A nanobody against a DUF1330 protein

The starting design is a nanobody (VHH) with no well-defined predicted position on its target, a DUF1330 domain-containing protein from Gammaproteobacteria. Binding has not been measured, and every structure and effect described here comes from computational prediction.

Target sequence: MDVLNQLYPSDSQMDRLKNSPNSGEIHLLNLFKFREQAEYADGRESTLTGREAYDLYGQPMANILKKYGAEVVFYSEITGLILGQVDDLWDSFVIVKYPSRKALLEMTSSEEFKALSIHREAGLAGQLNIETKAP

Starting nanobody: EVQLVESGGGLVQPGGSLTLSCAASGFTVSSAYMAWYRQAPGKKRELVAYIFGDGILDYMKSVKGRFTISRDNAKNSVYLQMNSLRAEDTAVYYCAAFDKKTGDLYWGQGTLVTVSS

The predicted pose of the binder on its target:
Amino acid sequence: MDVLNQLYPSDSQMDRLKNSPNSGEIHLLNLFKFREQAEYADGRESTLTGREAYDLYGQPMANILKKYGAEVVFYSEITGLILGQVDDLWDSFVIVKYPSRKALLEMTSSEEFKALSIHREAGLAGQLNIETKAP
Amino acid sequence: EVQLVESGGGLVQPGGSLTLSCAASGFTVSSAYMAWYRQAPGKKRELVAYIFGDGILDYMKSVKGRFTISRDNAKNSVYLQMNSLRAEDTAVYYCAAFDKKTGDLYWGQGTLVTVSS
């Protein structure tokens, strides 16, 4: 199974969100792969690890999410596989509950997200963001 | 009510120095992500420097070694000491605060820095 971690949705993934924004409550599984060292788009030379740079974005995000009716449900570090194989295992994951795809779109369009996103980009090599819905 | 009040901008010759100040009210700067942004005419706004947590801070590459961000918790203020100023540092400088308790982002009105012969 081929895995491509990315930083932003593709055009078709974004179109799916925009075309059906009233999804009802969704749970997003975020699988993170961090850079070893932070790499900033503006060329700044940082001494932070990728994880440390990501945390400059991630720590404030808990309260930003609440403004959009969202919340972190569960977060953990990935320490290994009990079963299965993948070429490159993710470092950590978070499950975030949103009241709808619309709330996700509003959050990612916000000035709060944009102001801190340079740190997210500097810290992440990439991620999967997987939409789920409770049965 | 949250307010950020910037001061210290002005006209200065290349190689000169300025200190920008940002006085905050309505939240505590020690618990916030505090940053200076700048926007030159016709350019996108760019992050100049930030200070967060227990003094985690950094600078954009072109200003590192010349600019210093600092925080005075007793005065609830953040400063940007700008030394060895260059023409390319000419911009409107904005203080920004992200209050991590409320999730709100605040901007000051901006202060103009002009570096010219």

Residues are numbered sequentially along each chain, not by an antibody scheme. All edits are in the nanobody. Each variant is built on and compared with the parent, the best design up to that point.

1. Y59W, in CDR2, is predicted to destabilize the complex. Tryptophan offers a larger ring system than tyrosine, but neither design docks reliably, so there are no contacts to explain the loss. The starting design remains the parent.

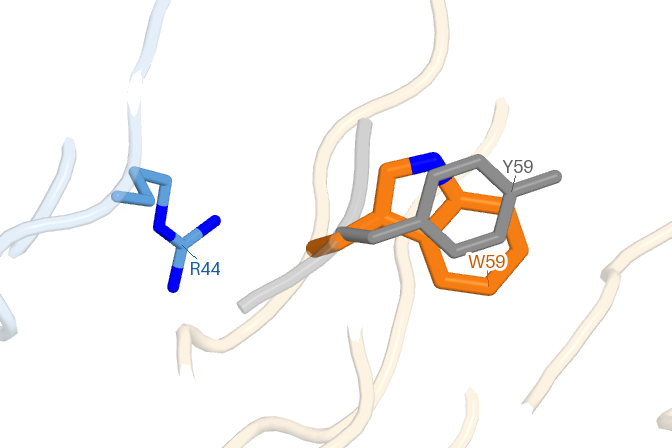
Y59W near target R44, with the old side chain in gray, the new one in orange and the target residue in blue. Each close-up shows one of several predicted models, with close polar atoms joined by dashes; the text follows the consensus of the predictions, so the two can differ.

2. Y50L, also in CDR2, has a destabilizing predicted effect and is dropped. A branched aliphatic side chain replaces the ring and hydroxyl. The nanobody's placement stays uncertain, so the cost cannot be traced to a particular interaction.

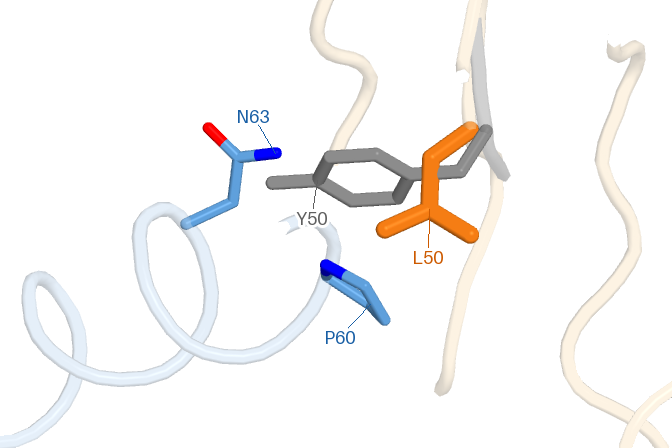
Y50L with target P60 and N63, the old binder superimposed on the new pose.

3. F98W/D104T is predicted to destabilize the complex. These CDR3 edits enlarge an aromatic side chain and remove a negative charge. No settled binding mode emerges, their effects cannot be separated, and neither is kept.

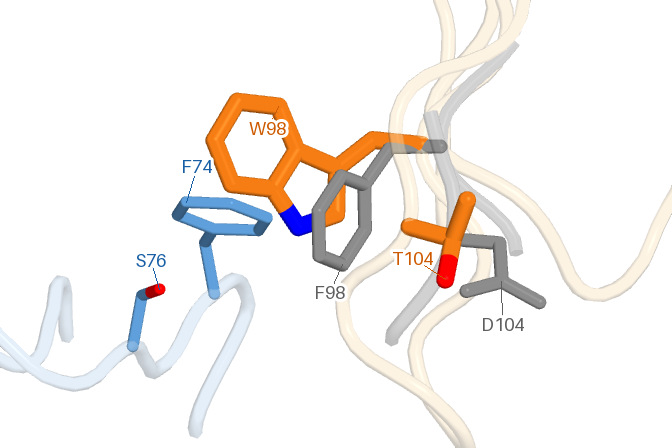
F98W/D104T with target F74 and S76, the old binder superimposed on the new pose.

4. For Y59R/D104N, the prediction is a less stable complex. Adding arginine to CDR2 and neutralizing an aspartate in CDR3 both make the nanobody more positive, but it still has no dependable contacts to interpret. The parent is unchanged.

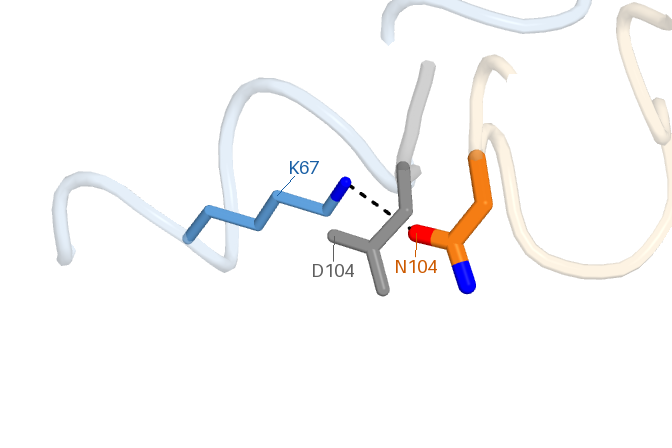
D104N with target K67.

5. F52Y/K100V is predicted to stabilize the complex greatly, and the nanobody now takes a defined position. In CDR2, Y52 rests against target L56 and hydrogen-bonds to target Q59. In CDR3, V100 lies on target P60 and forms a backbone hydrogen bond with target N63. The added hydroxyl may help, as may replacing a long, positive lysine beside the nonpolar proline ring, but neither edit is tested alone. This variant becomes the parent.

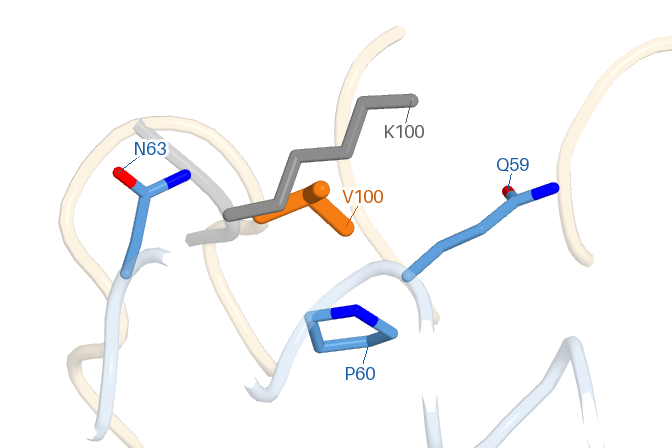
K100V with target Q59, P60 and N63.

6. F98Y/K101R, in CDR3, is predicted to destabilize the complex severely. In the parent, F98 sits among target P60, I64, E112 and L116, while K101 makes a backbone hydrogen bond to target N63. The variant loses that defined placement and is set aside. A hydroxyl may fit poorly in this largely nonpolar patch, although the arginine could also be responsible.

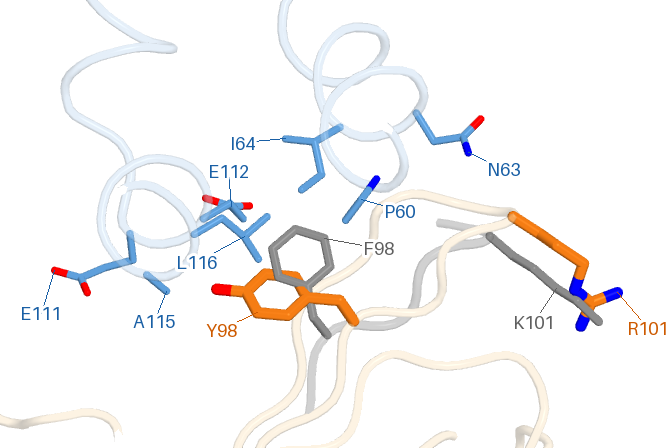
F98Y/K101R with target P60, N63, I64, E111, E112, A115 and L116.

7. L105K brings a large predicted destabilization and is not kept. The parent's CDR3 leucine lies against target E111 and E112. Lysine might seem a natural partner for two glutamates, yet the docking becomes uncertain. A plausible reading is that leucine covers the nonpolar stems of those side chains, and that this fit matters more than opposite charge.

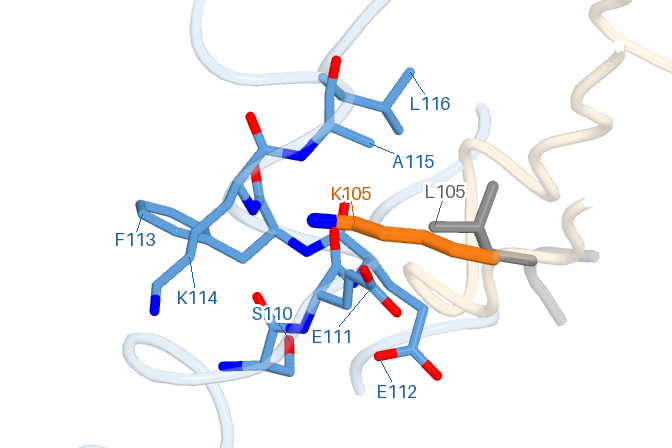
L105K overlaid on the parent's pose, with target residues S110 through L116.

8. D58E, in CDR2, is predicted to destabilize the complex strongly. The parent's aspartate only grazes R44, E45 and S46 in a target loop. Glutamate keeps the charge and adds a single methylene, yet the nanobody no longer docks reliably. Such light contacts do not explain so large a loss. D58 stays.

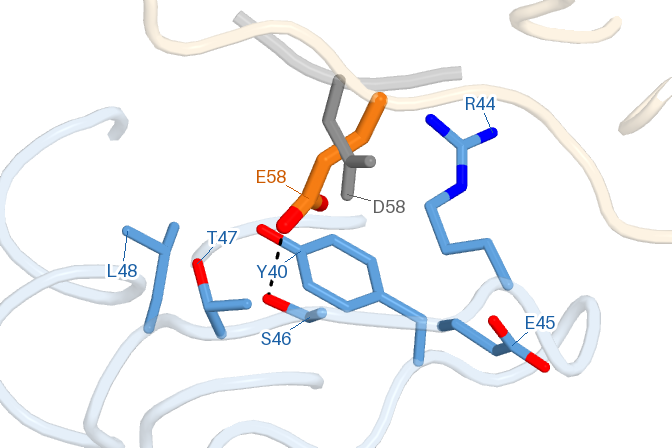
D58E with target Y40 and R44 through L48.

9. With Y50W/Y52M, the modelled complex is far less stable. In the parent, Y50 contacts target L56 and H119, and Y52 contacts the same leucine while hydrogen-bonding to target Q59. No clear pose survives the two edits. Tryptophan may be too bulky for its place, but methionine's share is unknown, and both are discarded.

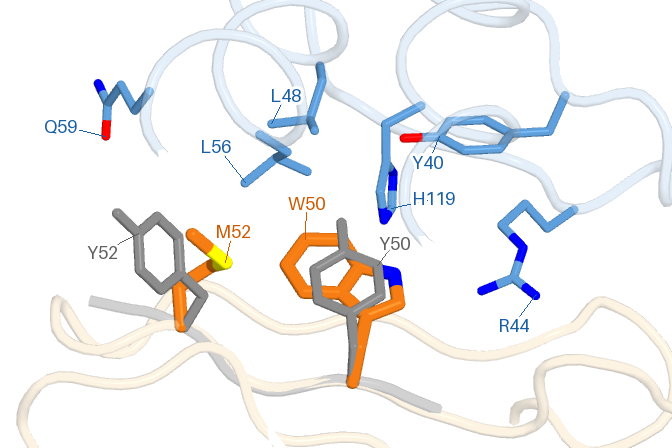
Y50W/Y52M overlaid on the parent's pose, with target Y40, R44, L48, L56, Q59 and H119.

10. F98D/L105I is predicted to destabilize the complex sharply, leaving its geometry unresolved. Aspartate would put a negative charge where F98 meets target I64 and L116, close to the acidic target E112. That seems unfavorable, though isoleucine's different branching could also disturb the contact of L105 with target E111 and E112. The parent stands.

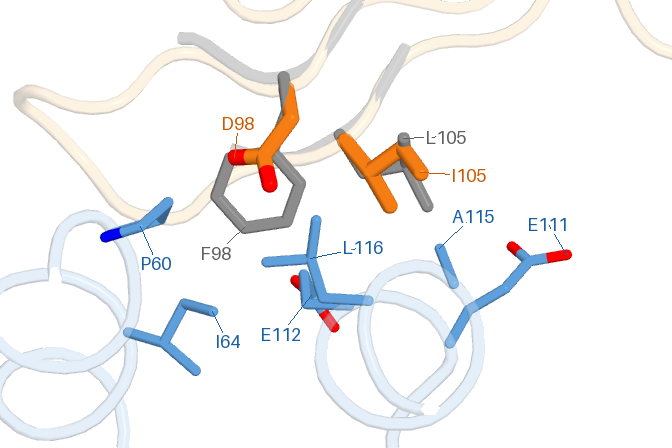
F98D/L105I overlaid on the parent's pose, with target P60, I64, E111, E112, A115 and L116.

11. L105H is strongly destabilizing in the prediction. A flat, polar ring replaces the leucine lying against target E111 and E112, and the nanobody loses its defined position. Together with L105K, this suggests that the spot favors nonpolar packing despite its acidic surroundings. Leucine is retained.

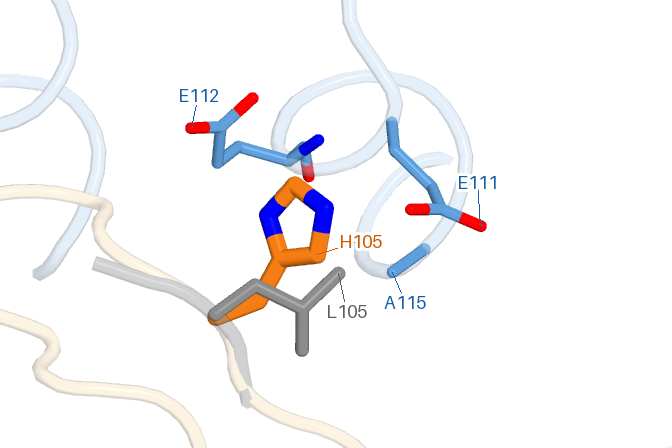
L105H overlaid on the parent's pose, with target E111, E112 and A115.

12. D54N is predicted to stabilize the complex. Neither residue at this CDR2 position touches the target consistently, and the hydrogen bond from nanobody Y52 to target Q59 disappears, so the contacts do not account for the gain. Removing a charge might affect loop shape or longer-range electrostatics. N54 is carried forward.

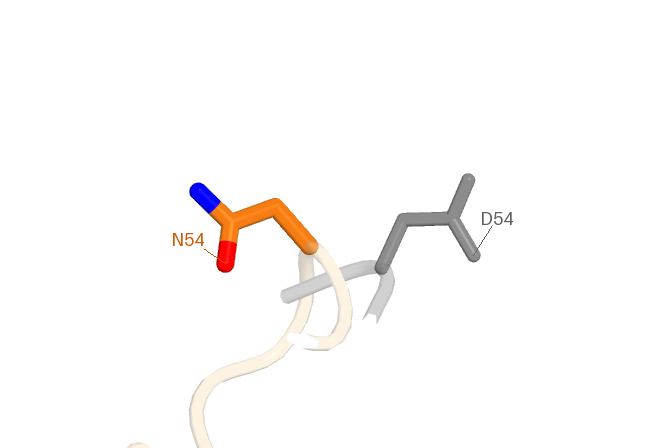
D54N, with no target residue near enough to be drawn.

13. F98I gives a large predicted stabilization. Phenylalanine touches target P60, I64, E112 and L116, whereas isoleucine keeps only E112 and L116. Elsewhere, nanobody Y52 regains its hydrogen bond to target Q59, nanobody Y59 gains a backbone hydrogen bond to target R44, and nanobody K64 bonds to the backbone of target E45. Framework L47 loses its packing against target R44. The smaller hydrophobic side chain may let the whole nanobody seat better. This variant is the new parent.

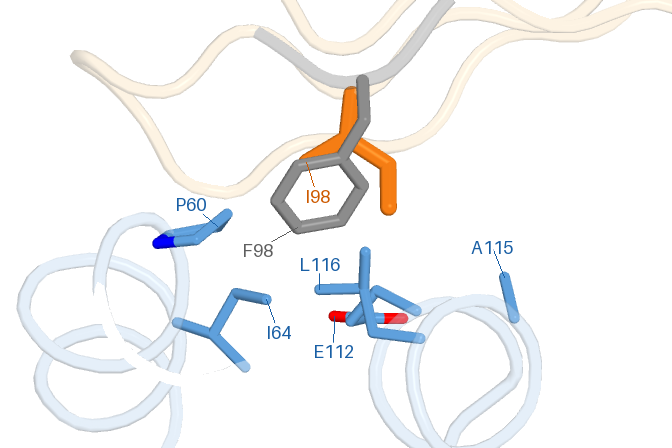
F98I with target P60, I64, E112, A115 and L116.

14. G53W is predicted to destabilize the complex greatly. The CDR2 glycine has no consistent target contact, while tryptophan reaches target Q59 and P60. Nanobody Y52 trades its hydrogen bond with target Q59 for one with the backbone of target L56, and Y33 in CDR1 loses both its packing and its hydrogen bond with target H119. The added bulk appears to gain surface at the expense of more valuable interactions. G53 stays.

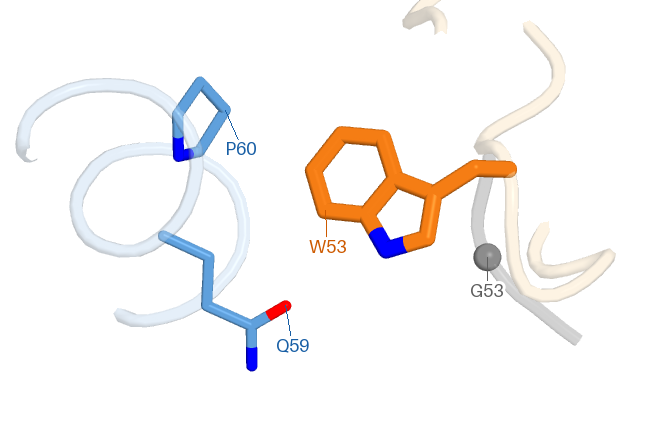
G53W with target Q59 and P60.

15. Y52A/V100E yields a more stable predicted complex. Alanine gives up tyrosine's contacts with target Q59 and only brushes target L56, while nanobody I56 gains packing against target L48. E100 preserves valine's contact with target P60 and the backbone hydrogen bond to target N63. A smaller residue at 52 may let CDR2 settle differently, but the gain belongs to the pair, and both edits pass into the parent.

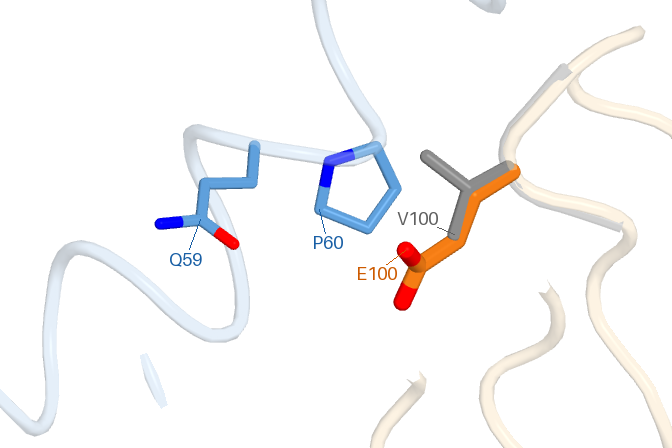
V100E with target Q59 and P60.

16. Y50N/L105D is predicted to destabilize the complex heavily. Where tyrosine lies against target L56 and H119, the shorter asparagine only skims them and target R44. D105 still touches target E112, but loses leucine's contact with target E111 and brings like charges together. Lost packing and repulsion probably both contribute, and neither edit is kept.

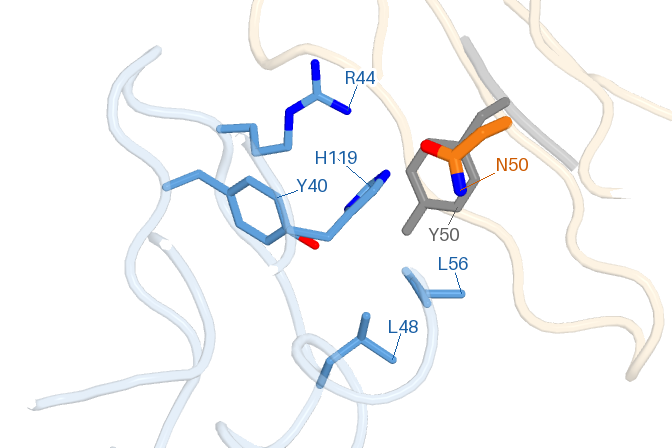
Y50N with target Y40, R44, L48, L56 and H119.

The best design is variant 15, which differs from the start by F52A/D54N/F98I/K100E. Its predicted complex is far more stable than the starting one and has a well-defined interface.

Final nanobody: EVQLVESGGGLVQPGGSLTLSCAASGFTVSSAYMAWYRQAPGKKRELVAYIAGNGILDYMKSVKGRFTISRDNAKNSVYLQMNSLRAEDTAVYYCAAIDEKTGDLYWGQGTLVTVSS

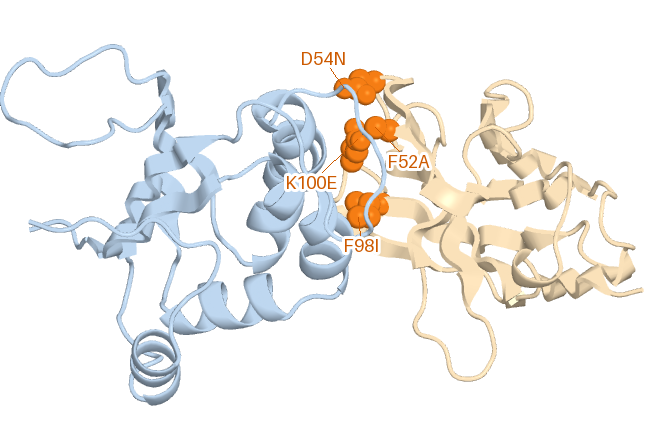
The whole final complex, with the target in pale blue, the nanobody in pale orange and the side chains that differ from the start as orange spheres.

The predictions favor a binder that spans the target's helical surface and the neighboring loop. On the helices, nanobody Y33 meets target L116 and H119 and hydrogen-bonds to the histidine, while nanobody Y50 covers target L56 and H119. Aliphatic side chains extend this packing: I56 against target L48 and L56, I98 against target E112 and L116, and L105 against target E111 and E112. At 98, isoleucine is much preferred to phenylalanine.

Polar contacts complete the modelled interface. In CDR3, E100 lies on target P60, E100 and K101 make backbone hydrogen bonds to target N63, and G103 makes one to target K67, which also forms a salt bridge with nanobody D104. The framework holds the target loop: L47 packs and forms a backbone hydrogen bond with target R44, K61 forms a salt bridge with target E45, and K64 bonds to that glutamate's backbone.

The predictions accept alanine at nanobody position 52 alongside E100, and prefer asparagine to aspartate at 54. They argue against tryptophan at 53, glutamate at 58, and lysine or histidine at 105. Every variant that replaces Y50, Y59 or D104 also fares worse, although those comparisons involve paired edits or uncertain poses. Overall, they favor side chains that fit the existing interface over extra bulk or a charge chosen only to match a neighbor.